# Designing a minibinder against a mycobacterial monooxygenase

The target is an antibiotic biosynthesis monooxygenase from Mycobacterium.

Target sequence: MPVTVILELKIKPDSVSAARDVMGRALQDTRAFDGNLRTDVLVDDADDGHWLIYEIWESVEHDEAYRKFRAGEGRLTELPPLLAAPPVKTRYTTTDI

Starting binder: QSEEEIMMELFEKYQELFKSPDFYRKVVEAVSLLKKGESEKAEKILSGLSKEELELVKRNYDFIIKMAKLMSQV

All structures and binding outcomes here are computer predictions, not laboratory measurements.

## Binder helices 1, 2 and 4

Q: What does F11H + L70F do to the starting binder?

A: The design is predicted to bind more weakly. It puts a more polar ring in the binder's helix 1 and a bulkier side chain in helix 4. Neither version docks reliably in the model, so contacts cannot explain the drop. The starting binder remains the current lead.

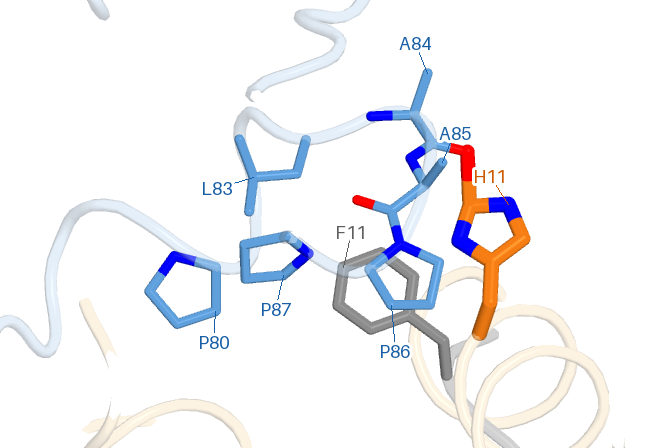
F11H near target Pro80 and Leu83 to Pro87, with the old side chain gray, the new one orange and target residues blue. These views use one predicted model apiece and draw its polar contacts as dashes; the text goes by what most predictions agree on, which may be fewer bonds.

Q: What about F11L?

A: Weaker binding is predicted. Leucine keeps binder position 11 hydrophobic but gives up the aromatic ring. That ring may matter, though the placement on the target is too uncertain to say why.

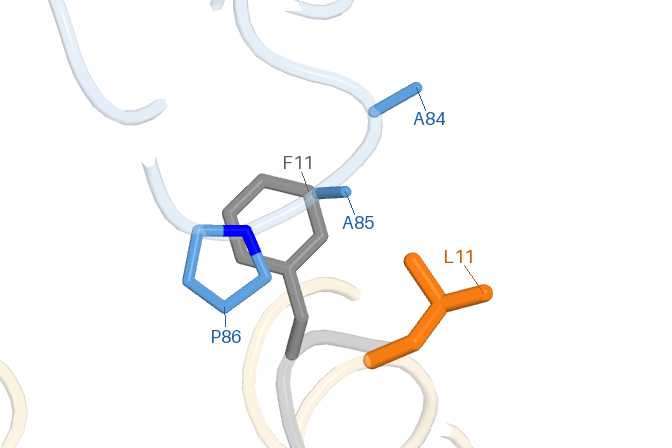
F11L near target Ala84, Ala85 and Pro86, with the old binder overlaid on the new pose.

Q: How does Q15W fare?

A: This replacement is computed to be unfavorable. A large aromatic group takes the place of a flexible, polar glutamine in binder helix 1, and the binding arrangement stays unresolved.

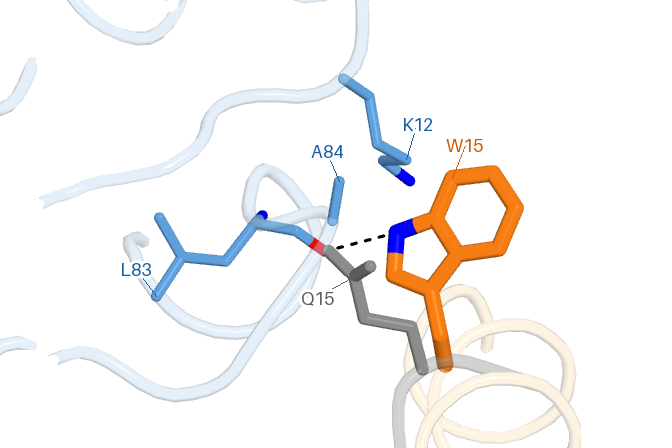
Q15W near target Lys12, Leu83 and Ala84, with the old binder overlaid on the new pose.

Q: What happens with F11W + K19H?

A: Predicted binding is about the same. Tryptophan keeps a large ring at binder position 11, but histidine arrives with it and docking is still uncertain, so their effects cannot be separated. The current lead stands.

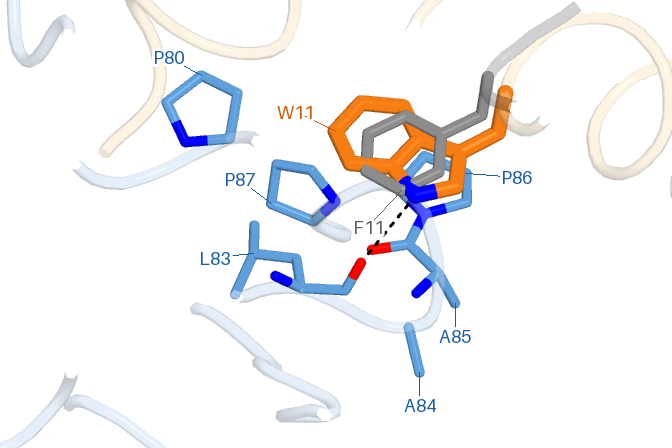
F11W near target Pro80 and Leu83 to Pro87.

Q: What does R25N do?

A: It makes little difference to predicted binding. Removing this positive charge from binder helix 2 yields no trustworthy complex, and the replacement is not kept.

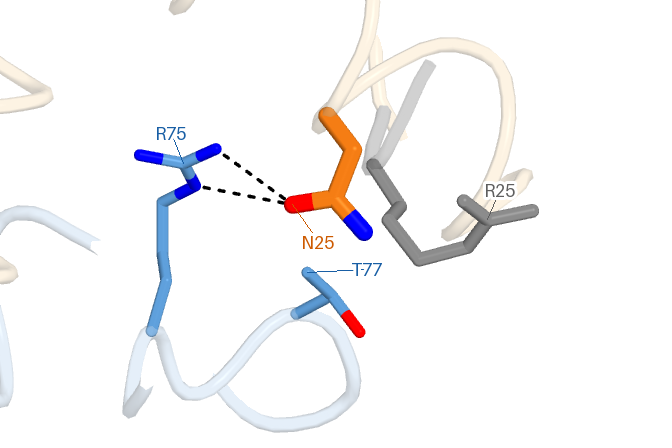
R25N near target Arg75 and Thr77.

Q: How does M8Q fare?

A: The design is predicted to bind more tightly and becomes the current lead. The binder now takes a definite position, with Gln8 in helix 1 hydrogen-bonding to the backbone of target Ala84 and resting against Ala85. Glutamine is close to methionine in size, but its amide can pair with a loop's exposed backbone, which may help settle the binder.

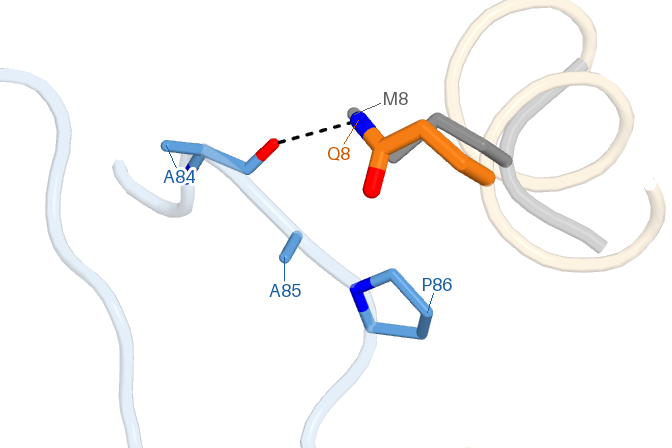
M8Q near target Ala84, Ala85 and Pro86.

## The target surface from Arg67 to Pro87

Q: What follows from F11Y + E29D + F63L?

A: The combination is computed to be favorable and becomes the current lead. Binder Phe11 lay against target Leu83, Ala85 and Pro86. Tyr11 keeps those contacts, adds Pro80 and hydrogen-bonds to its backbone, as suits a ring tipped with a hydroxyl. In helix 2, Asp29 forms a salt bridge with target Arg75, where the longer Glu29 had no lasting partner. Position 63 in helix 4 stays off the target.

Elsewhere, binder Leu70 gains target Pro87, and binder Val74 trades target Leu9 for Met23 and Leu76. No single replacement can be given the credit.

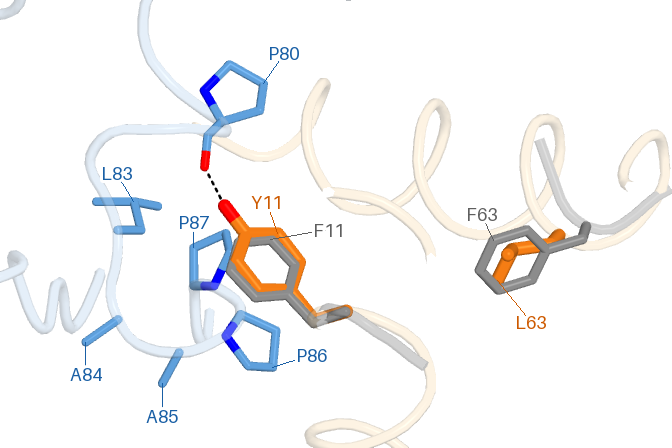
F11Y + F63L, with target Pro80 and Leu83 to Pro87.

Q: What does L17E + R25K do?

A: Much weaker binding is predicted, and the model can no longer place the binder reliably. Binder Arg25 lay against target Thr77, close to the like charge of Arg75, and lysine keeps that positive charge. Binder Leu17, in helix 1, had no consistent target contact, so any harm from glutamate may be indirect. This design cannot separate the two.

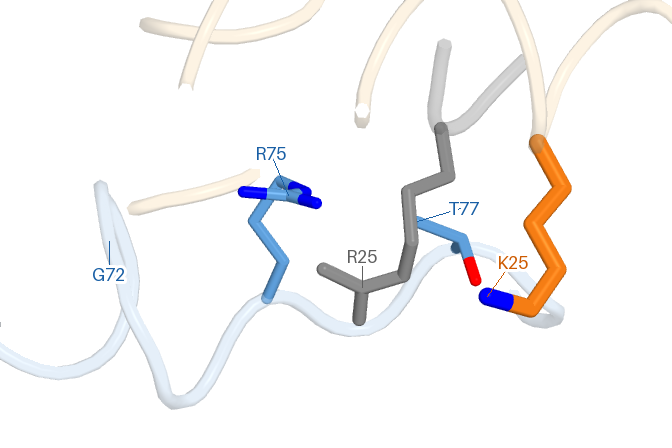
R25K near target Gly72, Arg75 and Thr77.

Q: What about E4R + R59K + A68I?

A: The design is predicted to bind more weakly and is set aside. None of these binder positions, one in helix 1 and two in helix 4, holds a contact with the target before or after. Binder Val74 gains target Leu7, but binder Arg25 leaves target Thr77, and binder Gln73 loses a hydrogen bond to target Lys89. The effect seems indirect, and its source is unclear.

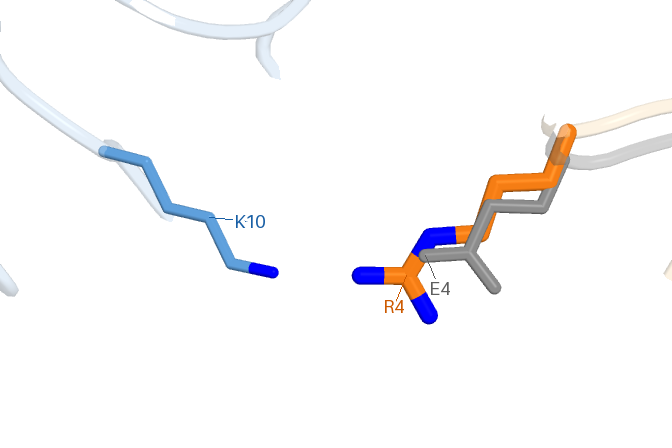
E4R near target Lys10.

Q: How does Q15E + S72A fare?

A: It is predicted to bind far more tightly and becomes the current lead. Binder Gln15 hydrogen-bonded to the backbone of target Pro80 and Leu83, whereas Glu15 only grazes target Lys12. In helix 4, Ser72 touched target Arg70 and Ala71, while Ala72 keeps only Ala71.

The gains lie elsewhere. Binder Met7 and Leu10 now press on target Pro86, and binder Tyr14 takes over from Tyr11 in hydrogen-bonding to the Pro80 backbone. Binder Gln8 lets go of target Ala84 and Ala85. Glutamate cannot donate hydrogen bonds as glutamine does, so it may free helix 1 to settle into a better fit. Alanine may also steady helix 4, and neither replacement is tested alone.

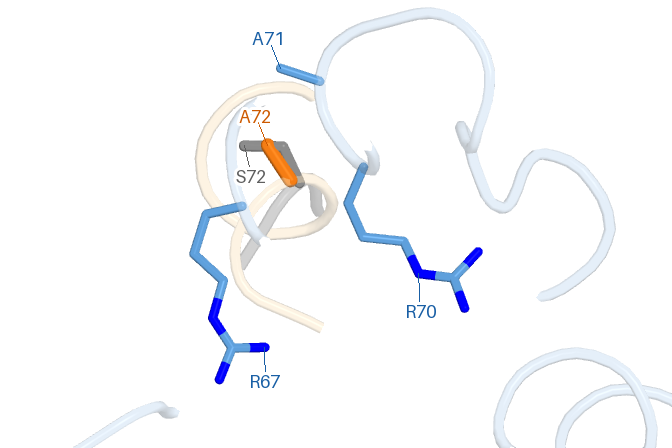
S72A near target Arg67, Arg70 and Ala71.

## The rim of the interface

Q: What happens with S20D + R25K + A68I?

A: The set is computed to be strongly unfavorable, and the docking becomes uncertain. In the current lead, binder Ser20 sits in a loop and just brushes target Pro81, Arg25 rests on target Thr77, and Ala68 has no lasting contact. Aspartate might disturb the binder's loop or put a charge against the nonpolar proline, but this design alone cannot assign blame.

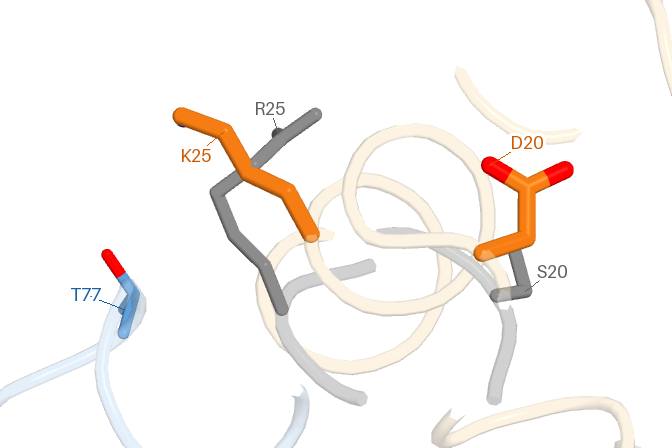
R25K + S20D, with target Thr77.

Q: What does R25K + S32A do?

A: Predicted binding is essentially unchanged, and the current lead stays. Binder Lys25 lies on target Thr77 as arginine did, so either long side chain seems to serve. Further along helix 2, Ala32 loses the serine's hydrogen bond to target Arg75 and only skims it. That bond appears dispensable, and suspicion for the earlier large losses shifts toward the replacements that accompanied R25K.

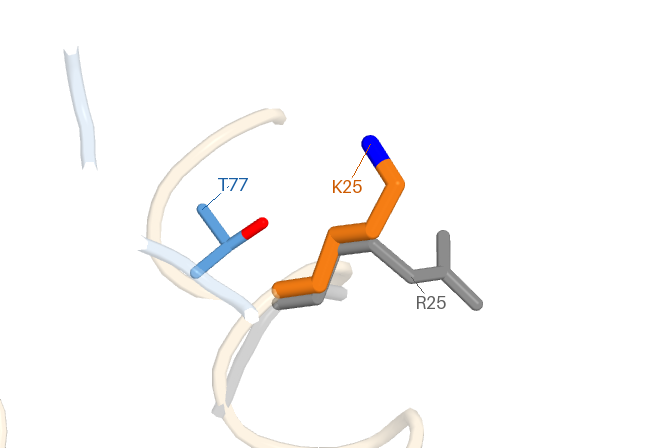
R25K near target Thr77.

Q: What about A68I?

A: The computed effect is about neutral, and it is not kept. Binder position 68 stays clear of the target. Binder Glu15 gains a salt bridge to target Lys12 and binder Val28 meets target Arg75, while binder Ser32 loses its hydrogen bond to Arg75. With A68I and R25K each tolerated in other designs, S20D is the likeliest cause of the loss with S20D + R25K + A68I.

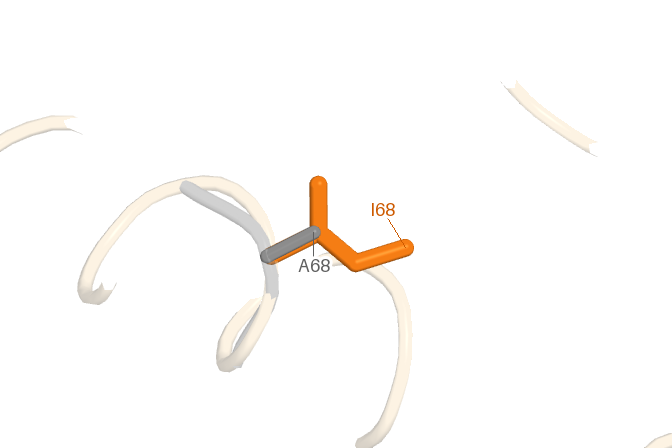
A68I, with no target residue near enough to be drawn.

## Along binder helix 1

Q: How does M7A + A68I fare?

A: The design is predicted to bind far more weakly, with no dependable placement. Binder Met7 lay against target Pro86, and alanine is probably too short to cover that ring. Since A68I alone is neutral, the loss points to M7A.

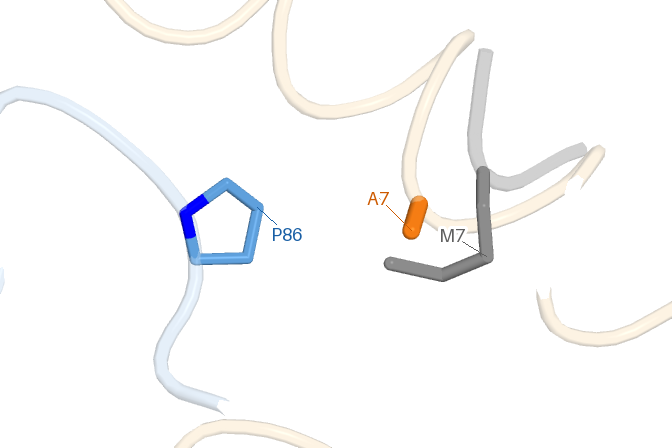
M7A near target Pro86.

Q: What follows from M7A + S32A?

A: This pair is also computed to be strongly unfavorable, and the binder again loses its defined position. It removes both the methionine on target Pro86 and the serine that bonds to target Arg75. S32A was tolerated alongside R25K, so the shared M7A is the probable cause.

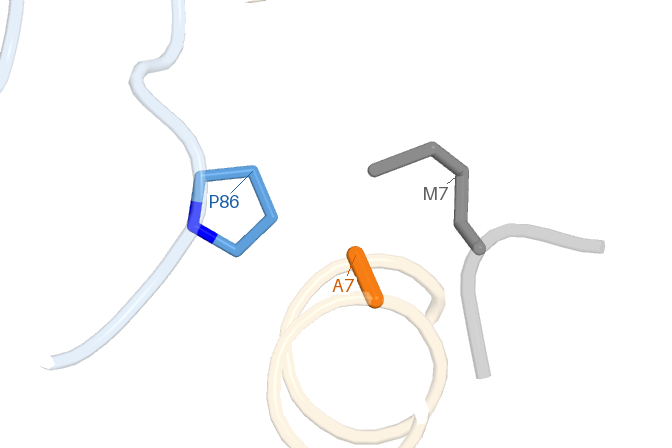
M7A beside target Pro86.

Q: What does L17E do?

A: Much weaker binding is predicted, and the docking turns unreliable. Binder Leu17 has no consistent target contact, so the interface does not explain this. The leucine may help hold the binder's helices together, a job that charged glutamate does poorly. L17E could therefore also account for the earlier loss with L17E + R25K.

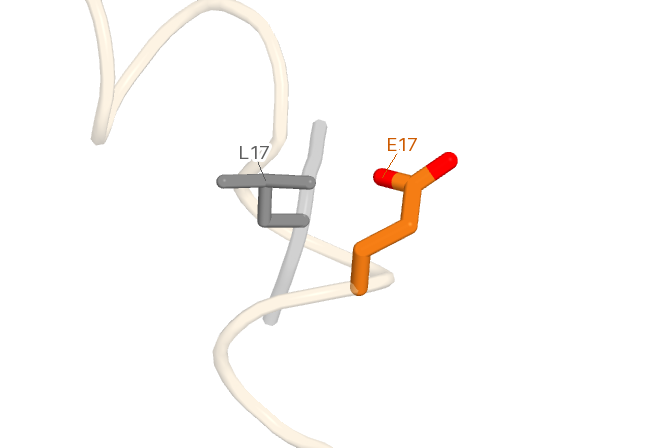
L17E, with no target residue close enough to be shown.

## The whole interface

The best design overall carries M8Q + F11Y + Q15E + E29D + F63L + S72A. It is predicted to bind far more tightly than the starting binder, through a confidently modelled interface.

Final binder: QSEEEIMQELYEKYEELFKSPDFYRKVVDAVSLLKKGESEKAEKILSGLSKEELELVKRNYDLIIKMAKLMAQV

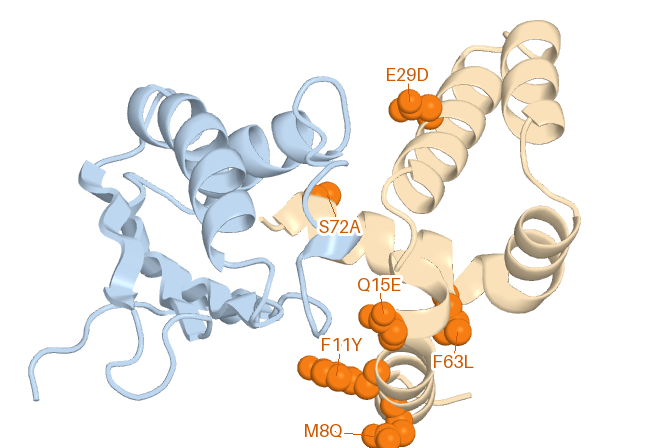
The final complex, with the target pale blue, the binder pale orange and side chains that differ from the start as orange spheres.

The predictions favor nonpolar cover over the target's proline-rich stretch from Leu79 to Pro87. Binder Met7, Leu10, Tyr11, Tyr14 and Met67 surround target Pro86, and position 7 appears to need a long hydrophobic side chain. Position 11 seems to prefer a large aromatic ring. Binder Phe18, Tyr24, Met67 and Met71 cover target Pro80, whose backbone takes a hydrogen bond from Tyr14, while Met67, Leu70 and Met71 meet target Pro87.

At the binder's tail, Val74 nestles against target Leu7, Met23, Leu76 and Pro87, and its backbone hydrogen-bonds to target Tyr66 and Arg67. Binder Gln73 bonds to target Arg67 and Lys89. Many of these binder positions are never varied, so their roles rest on the modelled structure.

At the rim, the favored design pairs binder Asp29 with target Arg75 and accepts arginine or lysine at binder position 25. It also carries Glu15 and Ala72, which bring the large predicted gain as a pair. The predictions argue against shortening binder Met7, against placing a negative charge at position 17 and, less certainly, against aspartate at position 20.